Researcher: A tryptophan stands out one residue from the end of this target, a PARP-type domain-containing protein from Lachnospiraceae.

The target sequence is: MIELTDKKKKSLLEKYKERHGGCAICPGCKEYIRGSDELADVEYIKTKRGTEVFLHRGCFEKVWR

The starting nanobody is: QLQLVESGGGLVQAGGSMRLSCAASRNIDDYIMGWHRQAPGKQRELVAKILSRMIHYADSVKGRFTISRDNTKNTVYLQMNSLKVEDTAVYYCAAEDLHTYENYWGQGTQVTVSS

How do they meet?

Modeller: That tryptophan, W64, lies against binder I32, H36, K49, A94 and E96. The binder's CDR2 loop covers target F60, while its acidic residues face target K48 and R49. All structures and binding effects here are computed and would need experiments to confirm them.

Researcher: Should I prioritize R53H when choosing binders to make?

Modeller: No particular reason; predicted binding is about unchanged. This CDR2 arginine pairs with target E43 and touches M1, but sits near positive R57. Histidine trades all that for packing on target I45, so the effects may cancel. The starting design remains the current lead.

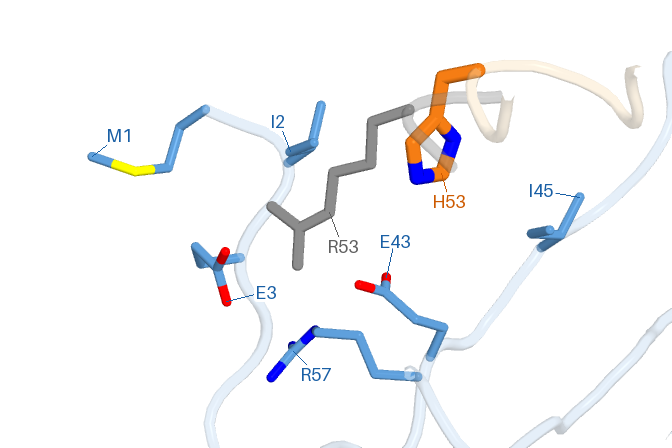
R53H near target M1, E43, I45 and R57, with the old side chain gray, the new one orange and target residues blue. In every panel, a dashed line is a polar contact in that particular model; only those that persist from model to model count as bonds in the text.

Researcher: Gain, loss or no change from I32V+I50W?

Modeller: Essentially no predicted change. In CDR1, the smaller valine keeps target W64 but loses F60, which binder position 50 only grazes even as tryptophan. Neither change is kept.

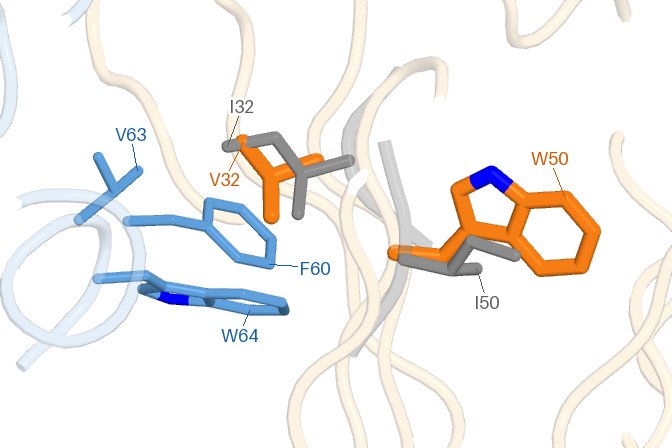
I32V+I50W near target F60, V63 and W64.

Researcher: Does I32W+N103L reduce the binder's hold?

Modeller: Yes, the predicted hold is reduced. Both original residues meet target W64, isoleucine by packing and asparagine by hydrogen bonding. Tryptophan might crowd that spot, but the variant has no reliable placement to check.

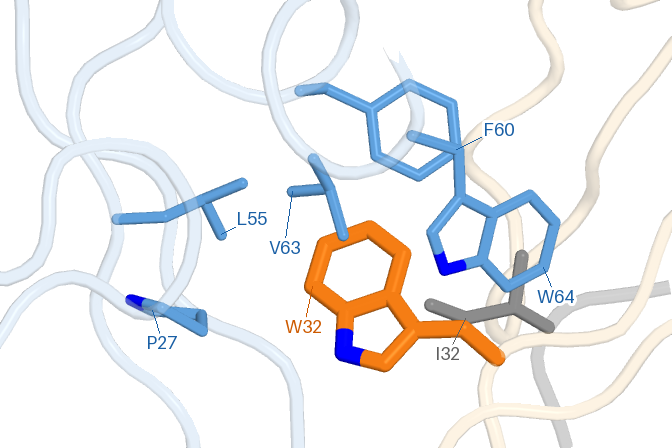
I32W near target L55, F60 and W64.

Researcher: Is N103V an improvement?

Modeller: No, predicted binding is neither better nor worse. This CDR3 position swaps its hydrogen bond to target W64 for nonpolar contact, suggesting the bond is replaceable. The current lead stays.

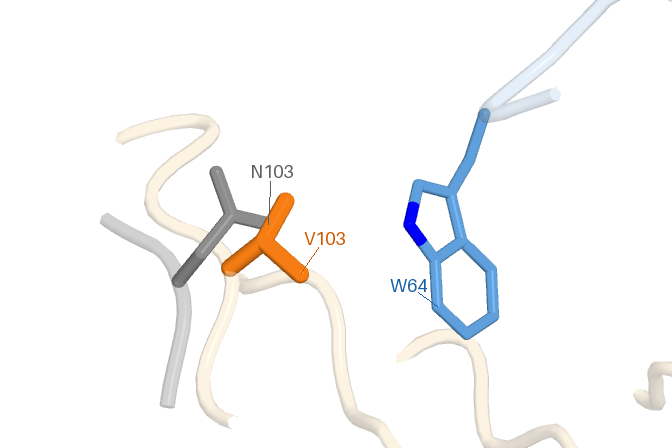
N103V beside target W64.

Researcher: Will G34M+D97P let the binder engage more strongly?

Modeller: No, less strongly, by prediction. Binder G34 skims target W64, and D97 pairs with target R49. Proline removes that charge and could distort CDR3, but the pose is uncertain and neither change is isolated.

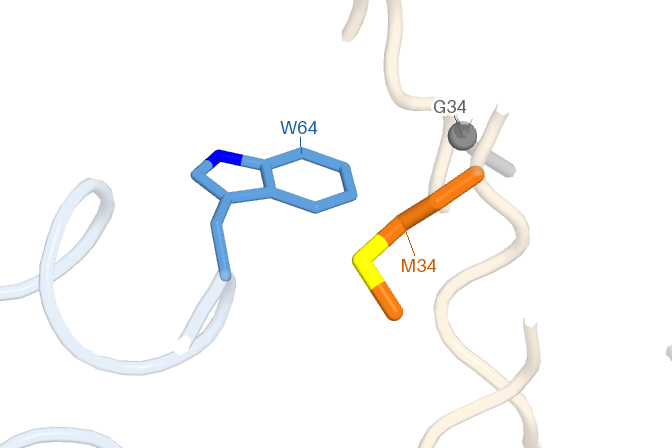
G34M beside target W64.

Researcher: Does D30L+L98N deserve priority?

Modeller: No, predicted binding falls. In CDR1, D30 hydrogen-bonds to target T47 and the K48 backbone and pairs with R49, none of which a leucine side chain can do. Binder L98 lightly brushes target T47, T51 and V53. Without a dependable pose, the cause stays open.

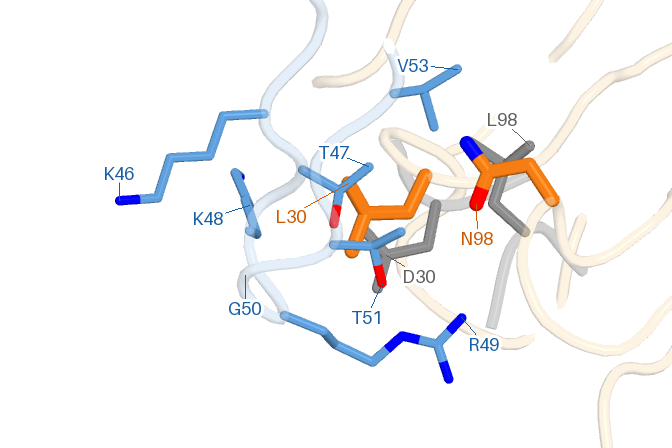
D30L+L98N laid onto the earlier design's pose, near target T47, K48, R49 and T51.

Researcher: Is G34L+H99E a gain or a loss?

Modeller: Neither, as modelled, so it is not kept. In CDR3, glutamate retains histidine's contacts with target R49 and T51, adding a salt bridge to R49 and a hydrogen bond to T47. Leucine reaches target R65, but binder H36, A94 and N103 lose target W64, possibly offsetting those additions.

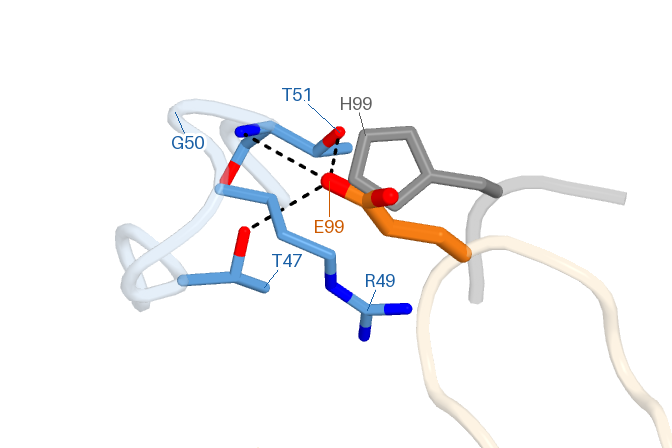
H99E near target T47, R49 and T51.

Researcher: Does S52R loosen the hold?

Modeller: No, the predicted hold becomes firmer, and this is now the current lead. Serine in CDR2 scarcely reaches target I45, whereas arginine lies against both I45 and M1, so its length probably helps. Binder N27 also gains a hydrogen bond to target K48, and binder R53 a salt bridge to target E3.

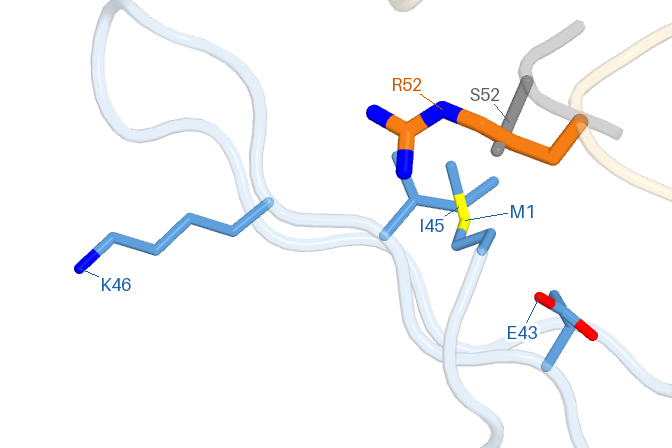
S52R near target M1, E43 and I45.

Researcher: Does E96W+H99T improve on that?

Modeller: Yes, a predicted improvement, and both CDR3 changes carry forward. Glutamate rests against target W64, while tryptophan covers V63 too, plausibly suiting this nonpolar patch. Threonine largely gives up histidine's contacts with target R49 and T51. This step cannot separate their contributions.

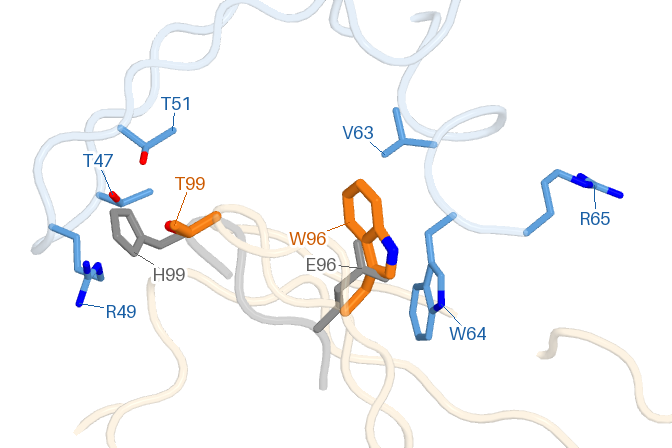
E96W+H99T near target R49, T51, V63 and W64.

Researcher: Will R53K+T99R engage the target more strongly?

Modeller: No, less strongly in the prediction. Lysine loses arginine's salt bridges to target E3 and E43, while binder R99 brings positive charge against target R49. Either could hurt, and neither is kept.

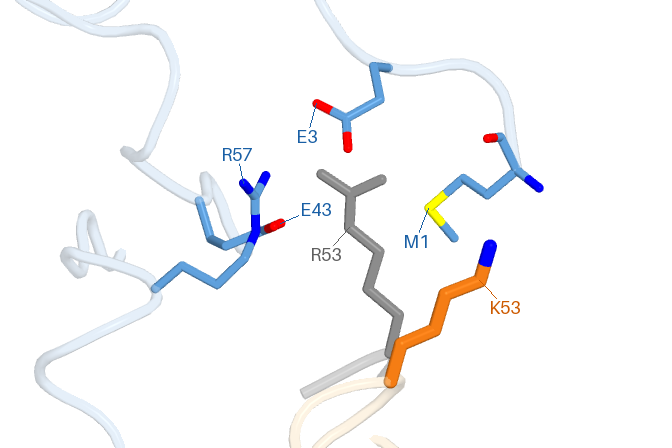
R53K near target M1, E3 and E43.

Researcher: Should I prioritize R53H+T99D?

Modeller: Yes, predicted binding rises, making this the current lead. Where threonine made little contact, aspartate hydrogen-bonds to target T47 and T51 and sits against positive R49. Histidine gives up the bridges to target E3 and E43 but eases the like-charge encounter with R57. R53H alone was neutral, which hints at the aspartate, though that step used a different background.

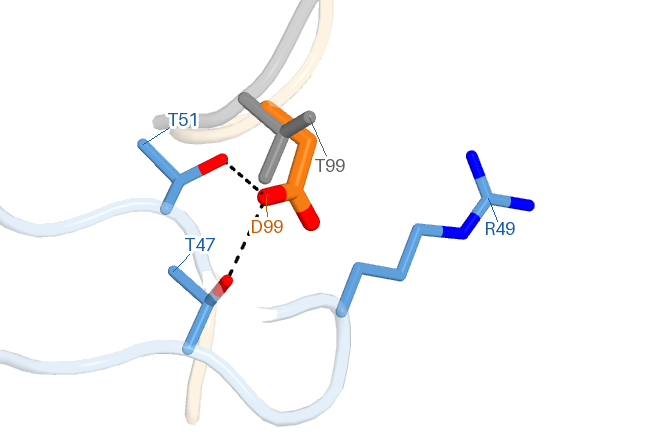
T99D near target T47, R49 and T51.

Researcher: Gain, loss or no change from D30E+R52Y?

Modeller: A large predicted loss. Glutamate retains contact with target T47 and the K48 backbone, and tyrosine still covers target M1 and I45. Binder N27 loses its hydrogen bond to target K48, but the contacts hardly explain so large a drop.

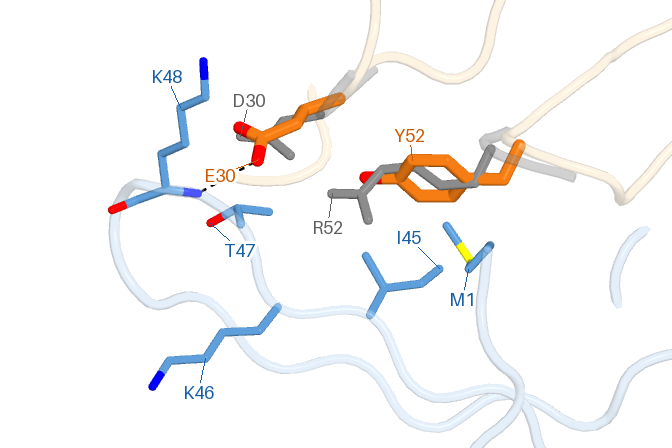
D30E+R52Y near target M1, I45, T47 and K48.

Researcher: Does W96M+D99T weaken the hold?

Modeller: Yes, the modelled hold weakens. Methionine keeps target W64 but loses V63. Threonine keeps the hydrogen bond to target T51 but loses T47 and offers R49 no negative charge. Either change may be responsible.

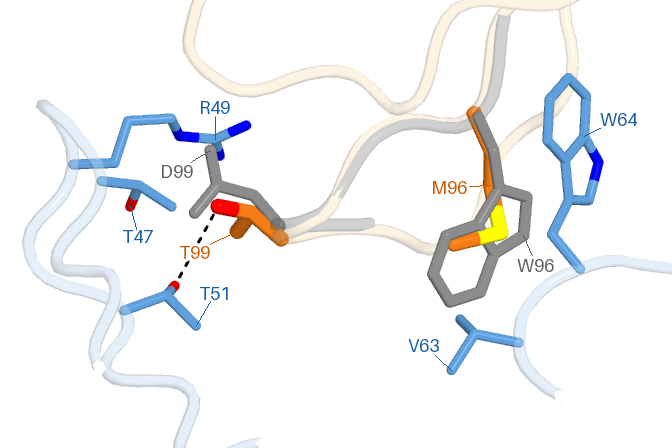
W96M+D99T near target T47, R49, T51, V63 and W64.

Researcher: Does D99E represent an improvement?

Modeller: No, a predicted regression. Glutamate forms a salt bridge with target R49 and still bonds to T51, yet loses T47. With charge unchanged, the shorter aspartate seems to fit these threonines better.

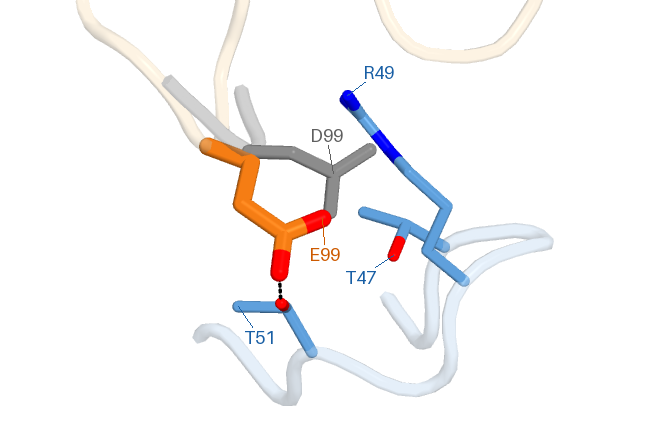
D99E near target T47, R49 and T51.

Researcher: Will H56F strengthen engagement?

Modeller: No, it is predicted to bind about as strongly, so the current lead stays. Either ring at this CDR2 position rests on target F60 and E61, suggesting histidine's polarity matters little.

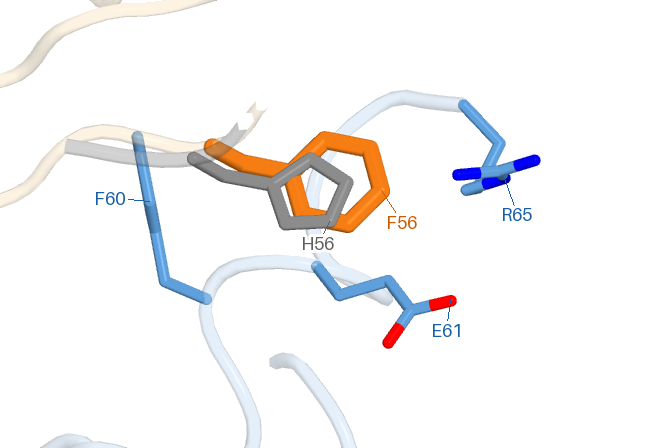
H56F near target F60, E61 and R65.

Researcher: Is D30N+A95Y worth prioritizing?

Modeller: No, predicted binding falls sharply. The uncharged asparagine shifts from target T47 and K48 to I45 and the K46 backbone. Binder N27 loses target K48, and binder L98 loses target T47. In CDR3, tyrosine only grazes target W64, as alanine did. Either change could have displaced the loops.

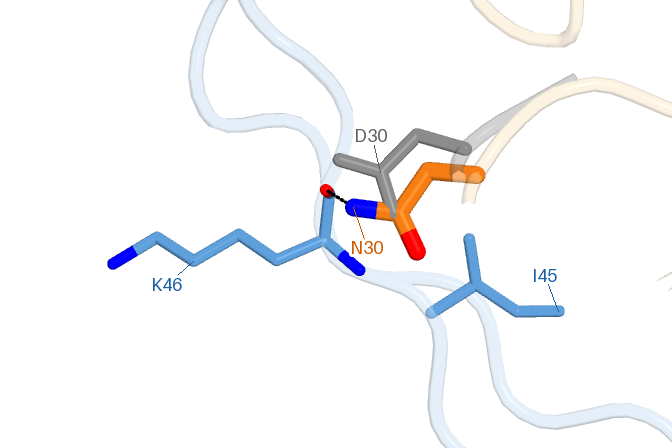
D30N near target I45 and K46, with the old binder laid onto the new pose.

Researcher: Which design comes out best overall?

Modeller: The one carrying S52R+R53H+E96W+H99D, predicted to be far better than the start, with a confidently modelled interface.

Its sequence is: QLQLVESGGGLVQAGGSMRLSCAASRNIDDYIMGWHRQAPGKQRELVAKILRHMIHYADSVKGRFTISRDNTKNTVYLQMNSLKVEDTAVYYCAAWDLDTYENYWGQGTQVTVSS

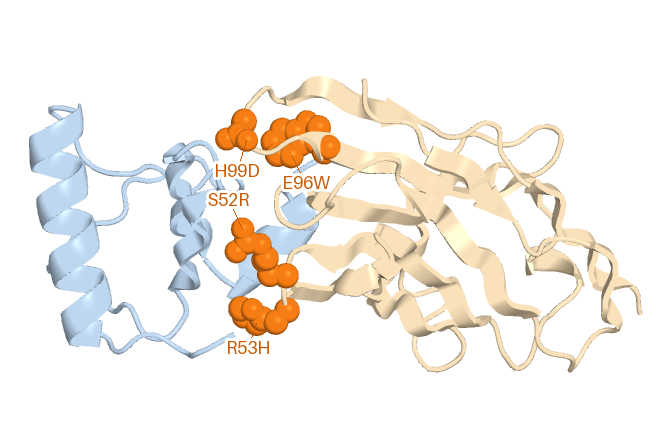
The final complex, with the target pale blue, the binder pale orange and side chains that differ from the start as orange spheres.

Researcher: What does this target want from a binder?

Modeller: The predictions favor broad nonpolar cover over target F60, V63 and W64, supplied by binder I32 and W96, with binder K49 bonding to the backbone there. Binder L51, M54 and a ring at 56 extend the cover around target F60. They also favor arginine at binder 52, long enough to reach target M1 and I45.

Along the target's positive stretch from T47 to T51, they favor short acidic side chains: binder D99 bonding to both threonines, and binder D30 meeting the backbone of target K48. They argue against lengthening D99 or placing positive charge there. Replacing binder D30, putting tryptophan at 32 and putting proline at 97 also look risky, though each appears only alongside another change.